Side-chain changes in a minibinder against a bacterial ArsR-type protein

The target was a bacterial protein containing an ArsR-type helix-turn-helix domain. Its binding site was mostly helical, running from a patch near the N-terminus along the helices toward the C-terminus, with nonpolar side chains bordered by charged ones. The binder had 86 residues, arranged as two helices joined by a loop.

Target sequence: MADRLSATFAALADPTRRAILARLTEGECSVTALAEPFAMSQPAVSKHLKVLERAGLVSRGREAQWRPCRLDAGPLKDATDWLEPYRQLWEARFDRLDAYLAELQAGAGPASKSKPKPRKPR

Starting binder sequence: SNELKEKVKWAKQMINKIQEKKQWVAEVKAEIIQRKKEAAGKDDDEVDELAKKIDTLDKIMDALNDLLDTMKIIHEFLMILFAASQ

Structure prediction before any mutation:
Amino acid sequence: MADRLSATFAALADPTRRAILARLTEGECSVTALAEPFAMSQPAVSKHLKVLERAGLVSRGREAQWRPCRLDAGPLKDATDWLEPYRQLWEARFDRLDAYLAELQAGAGPASKSKPKPRKPR
Amino acid sequence: SNELKEKVKWAKQMINKIQEKKQWVAEVKAEIIQRKKEAAGKDDDEVDELAKKIDTLDKIMDALNDLLDTMKIIHEFLMILFAASQ
Repeated sequence: MADRLSATFAALADPTRRAILARLTEGECSVTALAEPFAMSQPAVSKHLKVLERAGLVSRGREAQWRPCRLDAGPLKDATDWLEPYRQLWEARFDRLDAYLAELQAGAGPASKSKPKPRKPR
Repeated sequence: SNELKEKVKWAKQMINKIQEKKQWVAEVKAEIIQRKKEAAGKDDDEVDELAKKIDTLDKIMDALNDLLDTMKIIHEFLMILFAASQ
């Protein structure tokens, strides 16, 4: 599926869905048990779970008929791996910002003077 | 797992760095605003130049806020991933 990464980021964009995933790191649970701490109806939680399942971030167990919700970290790992090459870019941008701020402060010091205007030659 | 722990640490360090840069931008902006007040009514060219620097600093602050929001989400992703790997 060429769009799996897009589905992963779309699923992760919602803070409620991120909170659901965080809860599932503590262990699997039923939809009913999951709904209680979020003060959400079971249909509302199920709507979020469908998005997470479609993205591959949640799976349902096959034990017993209540089928627990489980975290599947694979797509999350894919998303973090996709972001990894940007680390050097951010570091370089910080170096440029530091140089700019230092330059502005050097011009703002107590000994700093306005640039003299050029005189018109005769 | 050790690799993930280092990524979580990196993301937290980036958040801290961004917050420090925001403070530094705010300090520089305050200095430029004061210089603009002192130049007012005396040097119109300097006032215009300083206003452009303030504008640039405002745009830099906006970009830092966007990056901070992004890094907080990335840190949350990495925390969830690290927890899931235990």

All structures and binding outcomes here were computed, and none was measured. Each mutant was made from the baseline, the best design up to that point, and compared with it. Changes always refer to binder residues.

The Ile73→Asp mutant, changed in the second helix, was predicted to bind less well than the baseline. Isoleucine had only grazed the target's Arg18, and aspartate found no steady partner, although its charge might have seemed a good match. The binder's Phe77 also lost contact with the target's Phe9 and Arg18, and the binder's Ile80 with the target's Leu76, so the change may have unsettled nearby packing. It was dropped.

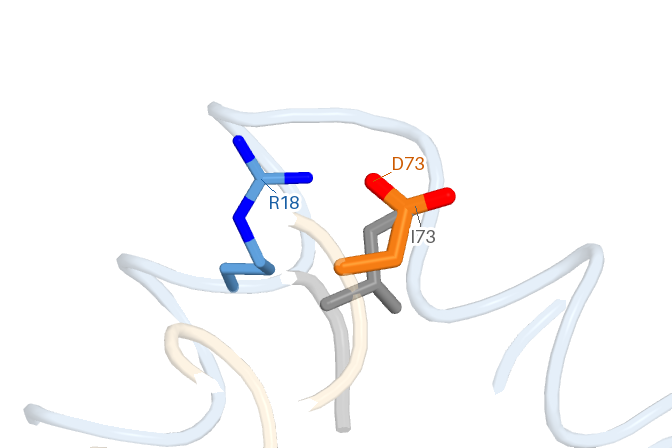
Ile73→Asp beside the target's Arg18, with the old side chain gray, the new one orange and target residues blue. The close-ups each come from a single predicted structure, whose polar contacts are dashed; the description keeps to bonds found in a majority of the models.

Glu76→Asp, also in the second helix, appeared inconsequential for predicted binding and was not kept. Both acids lay against the target's Arg18 and formed a salt bridge with it. The position evidently tolerated a shorter side chain that preserved the charge pair.

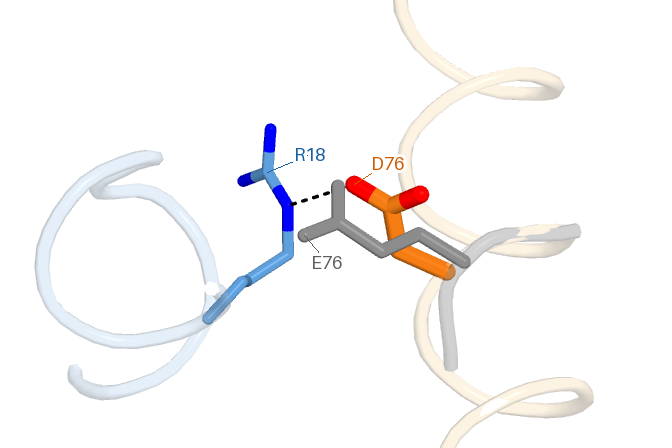
Glu76→Asp with the target's Arg18.

With Lys53→Gln, early in the second helix, computed engagement of the target was comparable to the baseline's. Lysine and glutamine both rested on the target's Leu104, a contact that methylene groups can supply without a charged tip. The baseline stayed as it was.

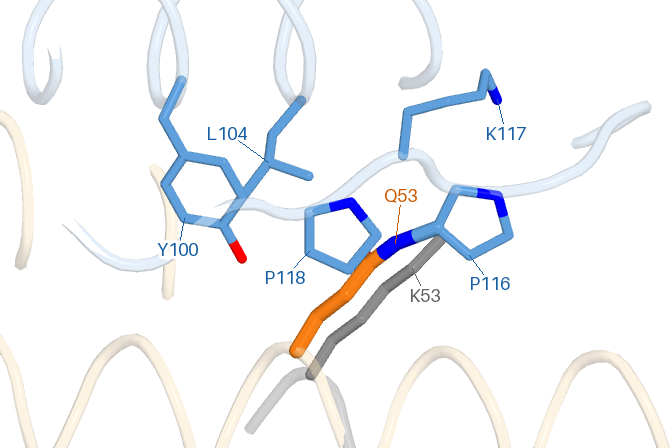
Lys53→Gln near the target's Tyr100 and Leu104.

Trp10→Tyr, in the first helix, left the binder about equally potent in the prediction. Tyrosine took over tryptophan's packing against the target's Arg87 and added a hydrogen bond to its Glu91. That bond may simply have offset the smaller ring, and the change was not adopted.

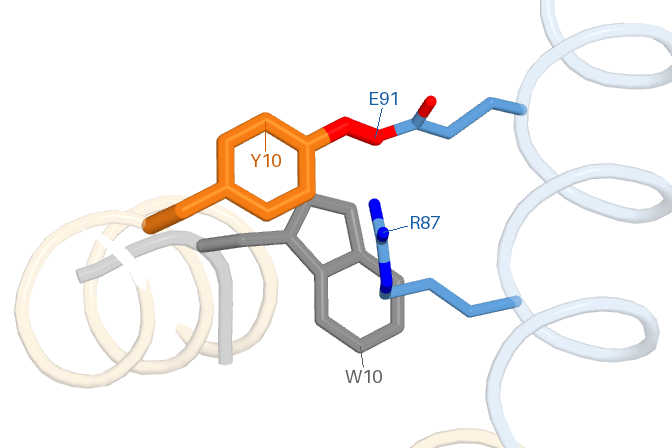
Trp10→Tyr with the target's Arg87 and Glu91.

Set against the baseline, the Lys7→Val mutant showed inferior modelled binding. Near the start of the first helix, lysine had formed a salt bridge with the target's Glu84, whereas valine only packed against the target's Thr80. A small nonpolar contact was apparently a poor exchange for the charge pair, so lysine stayed.

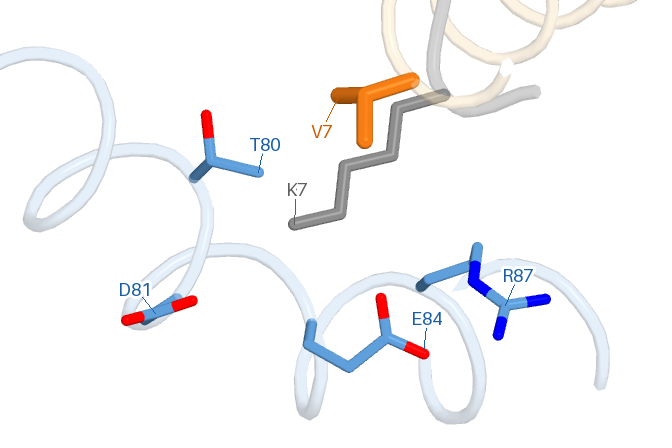
Lys7→Val among the target's Thr80, Asp81, Glu84 and Arg87.

Glu76→Met appeared detrimental to predicted binding and was discarded. Methionine still lay along the target's Arg18 but could not form the salt bridge. The binder's Phe77 lost its contact with that arginine too, but this had also happened harmlessly with aspartate, leaving the missing charge as the likelier cause.

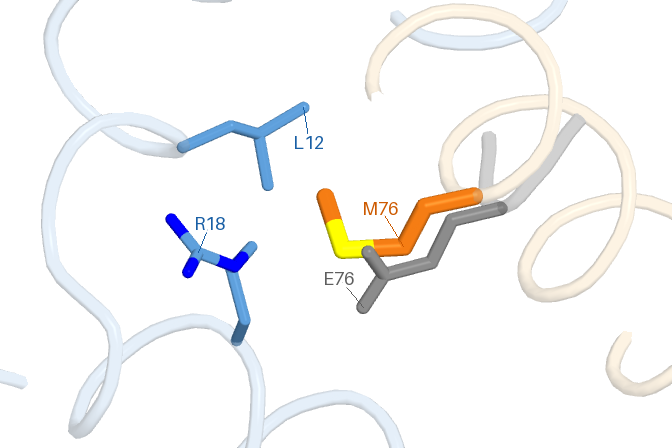
Glu76→Met near the target's Leu12 and Arg18.

Trp24→Phe + Glu76→Asp reduced computed engagement, and the pair was set aside. In the first helix, tryptophan had spanned the target's Asp98, Leu101, Ala102 and Gln105, hydrogen-bonding to the glutamine. Phenylalanine, smaller and without a donor, kept only the packing on Leu101 and Gln105. Since the aspartate retained its salt bridge and had been neutral alone, the loss probably came from removing tryptophan.

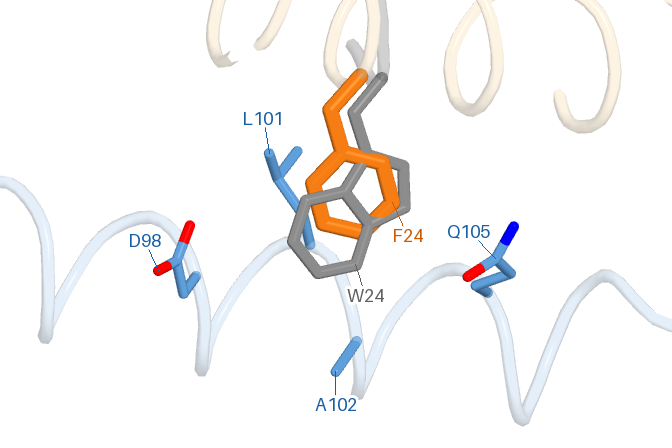
Trp24→Phe against the target's Asp98, Leu101, Ala102 and Gln105.

Lys53→Leu was expected to leave the binder about as potent as the baseline, and was not retained. Leucine touched the target's Leu104 as lysine had, while the binder's Leu57 lost contact with that residue. Elsewhere, the binder's Glu27 gained a salt bridge to Arg119 in the target's tail. Making position 53 more hydrophobic brought no net benefit.

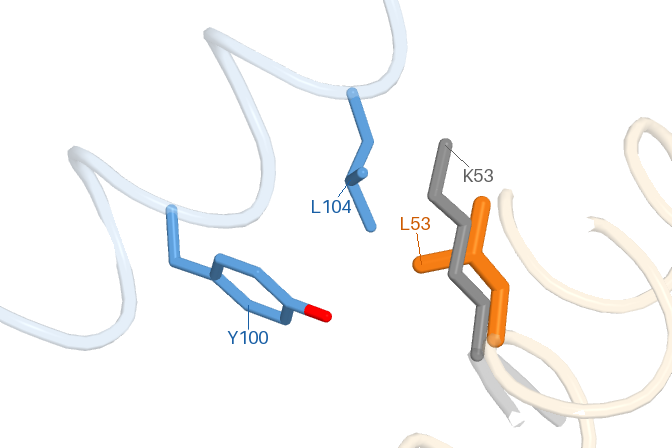
Lys53→Leu beside the target's Tyr100 and Leu104.

The Glu46→Lys + Leu57→Val mutant was hard to distinguish from the baseline in predicted binding. Both positions lay in the second helix, and position 46 had no steady target contact with either charge. Valine only brushed the target's Leu104, on which leucine had packed, suggesting that this end of the interface could tolerate some loosening. Neither change was carried forward.

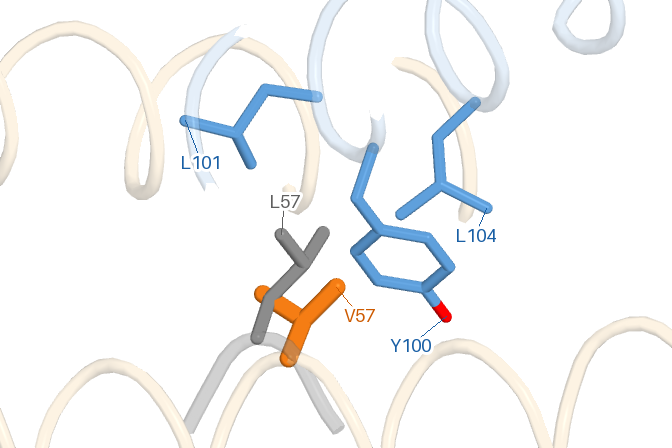
Leu57→Val near the target's Tyr100, Leu101 and Leu104.

Ile74→Pro + Leu78→Tyr appeared to harm modelled binding and was rejected. Late in the second helix, proline largely gave up isoleucine's contact with the target's Leu83, while tyrosine sat on the target's Thr80 as leucine had. Proline lacks the backbone NH that a helix needs, making it a plausible cause, but neither change was tested alone.

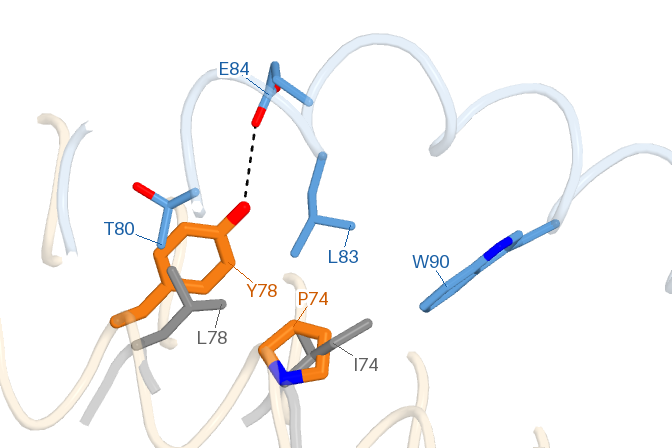
Ile74→Pro + Leu78→Tyr with the target's Thr80, Leu83, Glu84 and Trp90.

With Lys21→Leu + Asp43→Ser, predicted engagement fell below the baseline's, and both were dropped. In the first helix, lysine had laid its hydrocarbon stem on the target's Phe94 and Leu97 and paired its charge with the target's Asp98. Leucine preserved only the packing. Loop position 43 had no steady target contact before or after, so the lost salt bridge was a reasonable explanation, though an effect on the loop could not be excluded.

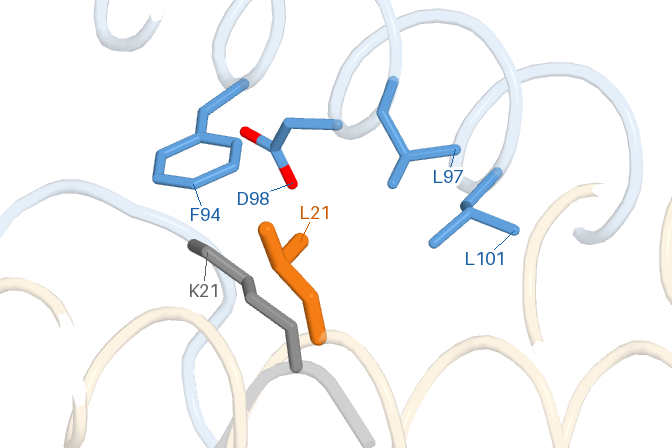
Lys21→Leu against the target's Phe94, Leu97, Asp98 and Leu101.

Glu76→Val made the binder less potent in the prediction and was not kept. Like methionine, valine touched the target's Arg18 without a salt bridge, and this time no other contact was lost. That strengthened the case that the negative charge mattered.

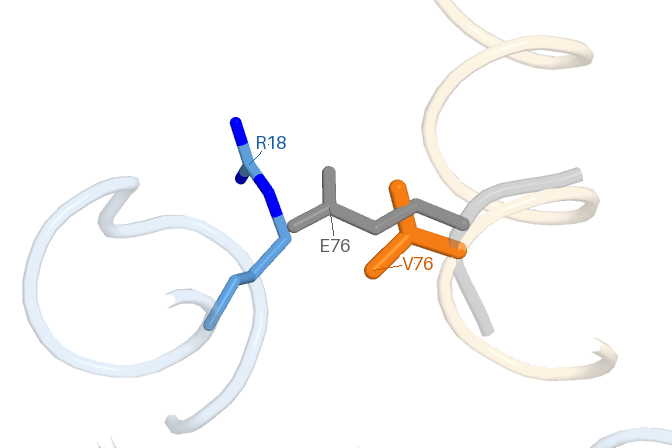
Glu76→Val next to the target's Arg18.

Compared with the baseline, the Glu31→Thr mutant had much the same computed binding. Late in the first helix, glutamate had hydrogen-bonded to the target's Gln105, while the shorter threonine merely skimmed the target's Ala108. The bond seemed dispensable, perhaps because water competes well at an interface edge. The baseline was unchanged.

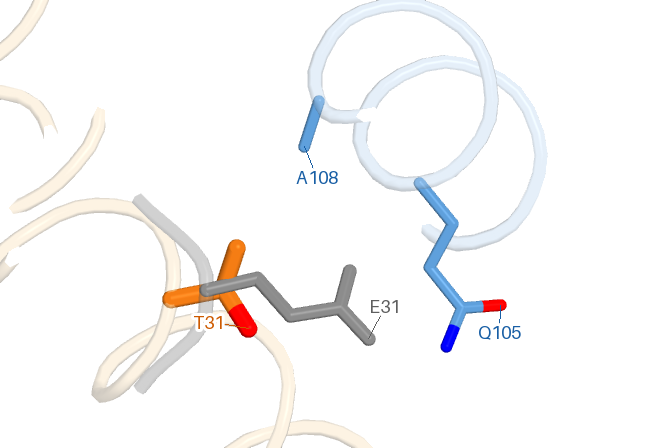
Glu31→Thr with the target's Gln105 and Ala108.

Leu64→Val + Ile80→Val appeared unfavorable for predicted binding and was discarded. Both changes shortened nonpolar side chains on the second helix. Position 64 drew back from the target's Leu97, and position 80 lost the target's Ala22 while keeping its Leu21 and Leu76. Thinner packing probably explained the decline, but the share of each change was unknown.

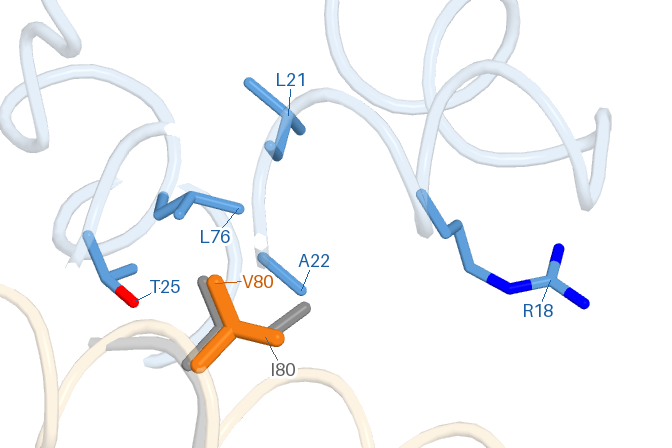
Ile80→Val among the target's Arg18, Leu21, Ala22, Thr25 and Leu76.

Glu76→Tyr + Ala84→Glu lowered modelled engagement and was not adopted. The binder shifted on the target, and tyrosine lay against the target's Thr25, with the Arg18 salt bridge gone. Near the binder's C-terminus, alanine had lightly touched the target's Thr25, Leu71 and Ala73, whereas glutamate had no steady partner. The result fitted a need for an acid at position 76, but the second change and the shift prevented a firm assignment.

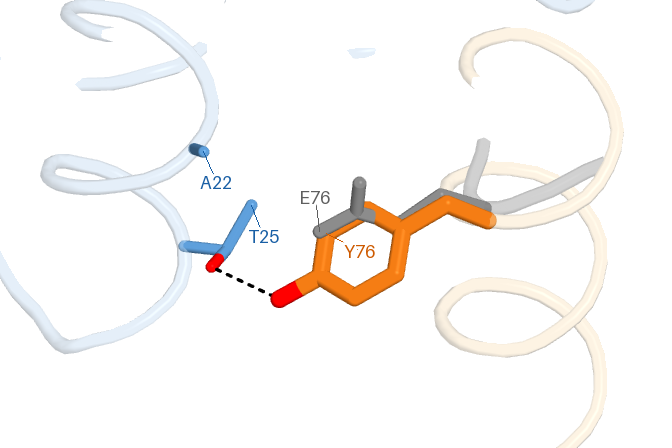
Glu76→Tyr near the target's Ala22 and Thr25, with the old binder laid onto the new pose.

Lys53→Gln + Phe77→Met was predicted to make the binder far more potent, and this mutant became the baseline. Glutamine kept the contact with the target's Leu104 and had been neutral alone, which pointed to the methionine. Late in the second helix, phenylalanine had touched the target's Phe9, Leu12, Arg18 and Leu76. Methionine kept Leu12 and Leu76 and reached the target's Ala79 and Thr80, while the binder's Ile73 settled against the target's Arg18. A flexible chain may have fitted this mostly nonpolar pocket better than a rigid ring.

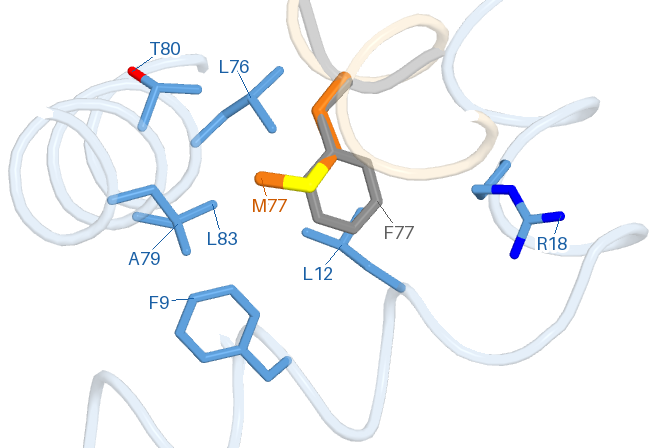
Phe77→Met among the target's Phe9, Leu12, Arg18, Leu76, Ala79, Thr80 and Leu83.

Set against this new baseline, the Ile18→Thr mutant showed no clear difference in predicted binding. Isoleucine in the first helix had packed on the target's Phe94, which threonine scarcely reached. Other binder side chains, including Met14 and Lys21, also covered that ring and may have made up for the loss. Isoleucine was retained.

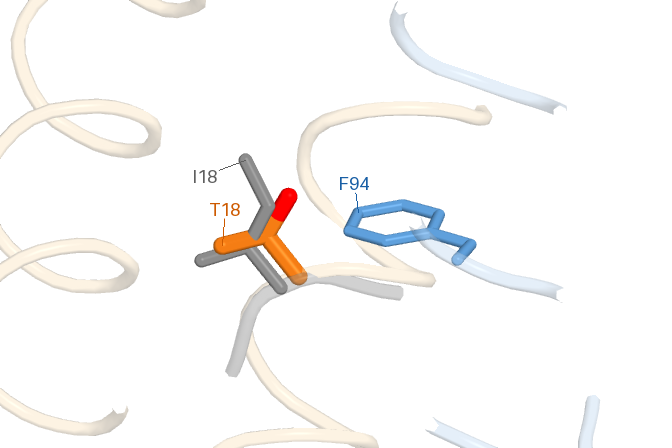
Ile18→Thr beside the target's Phe94.

Leu81→Tyr appeared beneficial to computed binding, and the mutant became the baseline. Near the end of the second helix, leucine had touched the target's Leu76 and Lys77, and tyrosine extended this to its Ala73 and Thr80. The broad ring with its polar tip plausibly suited this partly polar surface. The gain came even though the binder's Met77 and Ile80 lost some packing and its Lys7 lay close to the like charge of the target's Arg87.

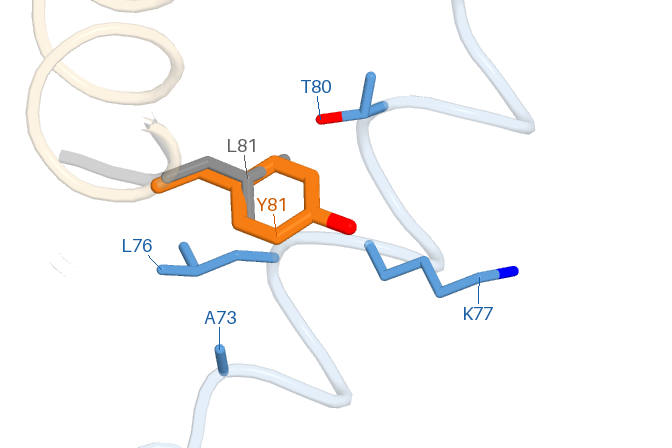
Leu81→Tyr against the target's Ala73, Leu76, Lys77 and Thr80.

With Lys21→Val + Tyr81→Glu, predicted engagement was reduced, and neither change was kept. Valine held on to the target's Phe94 and Leu97 but, like leucine earlier, lost the salt bridge to its Asp98. Glutamate still touched the target's Leu76 and Lys77 and hydrogen-bonded to its Thr80, but gave up the ring's packing on Ala73 and Thr80. New salt bridges, from the binder's Lys7 and Lys17 to the target's Asp81 and Asp98 respectively, did not compensate. Either change could have been responsible.

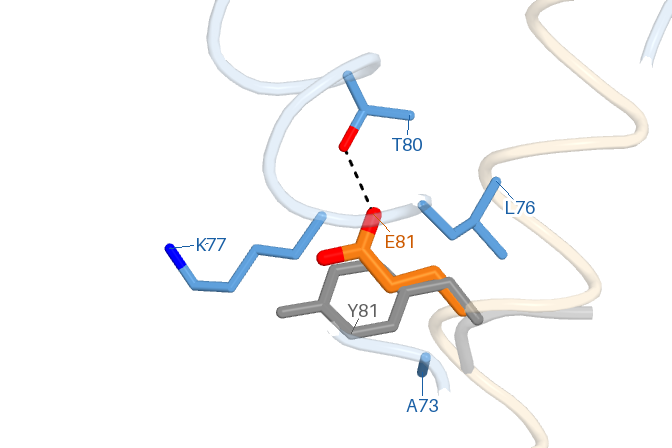
Tyr81→Glu with the target's Ala73, Leu76, Lys77 and Thr80.

The best design overall carried Lys53→Gln + Phe77→Met + Leu81→Tyr. It was predicted to bind far better than the starting design, and its interface was modelled with confidence.

Final binder sequence: SNELKEKVKWAKQMINKIQEKKQWVAEVKAEIIQRKKEAAGKDDDEVDELAKQIDTLDKIMDALNDLLDTMKIIHEMLMIYFAASQ

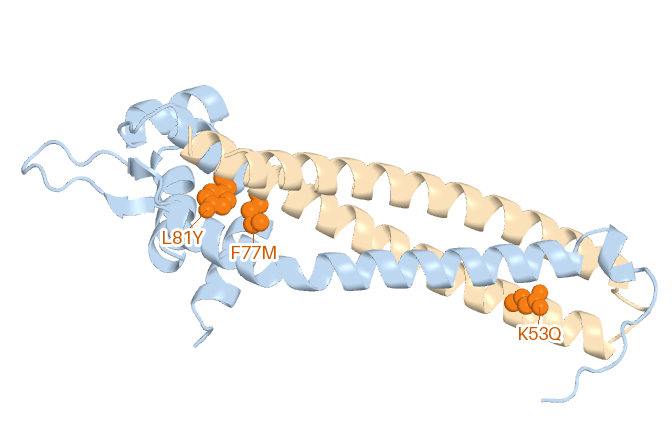
The whole final complex, with the target pale blue, the binder pale orange and the side chains that differ from the start shown as orange spheres.

For this target, the predictions favored close nonpolar packing flanked by well-placed charges. The gains came at the end of the binder's second helix, with a flexible methionine at position 77 against the target's Leu12 and Ala79, and a tyrosine at 81 across the target's Ala73, Leu76, Lys77 and Thr80. On the first helix they favored a large, hydrogen-bonding tryptophan at 24, against the target's Leu101 and Gln105. The preferred charges were glutamate or aspartate at binder position 76 for the target's Arg18, lysine at 7 for its Glu84 and, on less direct evidence, lysine at 21 for its Asp98.

The predictions also leaned toward keeping the binder's Leu64, Ile74 and Ile80, although these were changed only in combinations. Binder positions 10, 18, 31, 46, 53 and 57 tolerated the replacements tried. The changes to avoid, by these computations, were trading the favored salt bridges for nonpolar contacts, placing aspartate at 73, shrinking the ring at 24, shortening 64 and 80 together and, probably, putting proline in the second helix.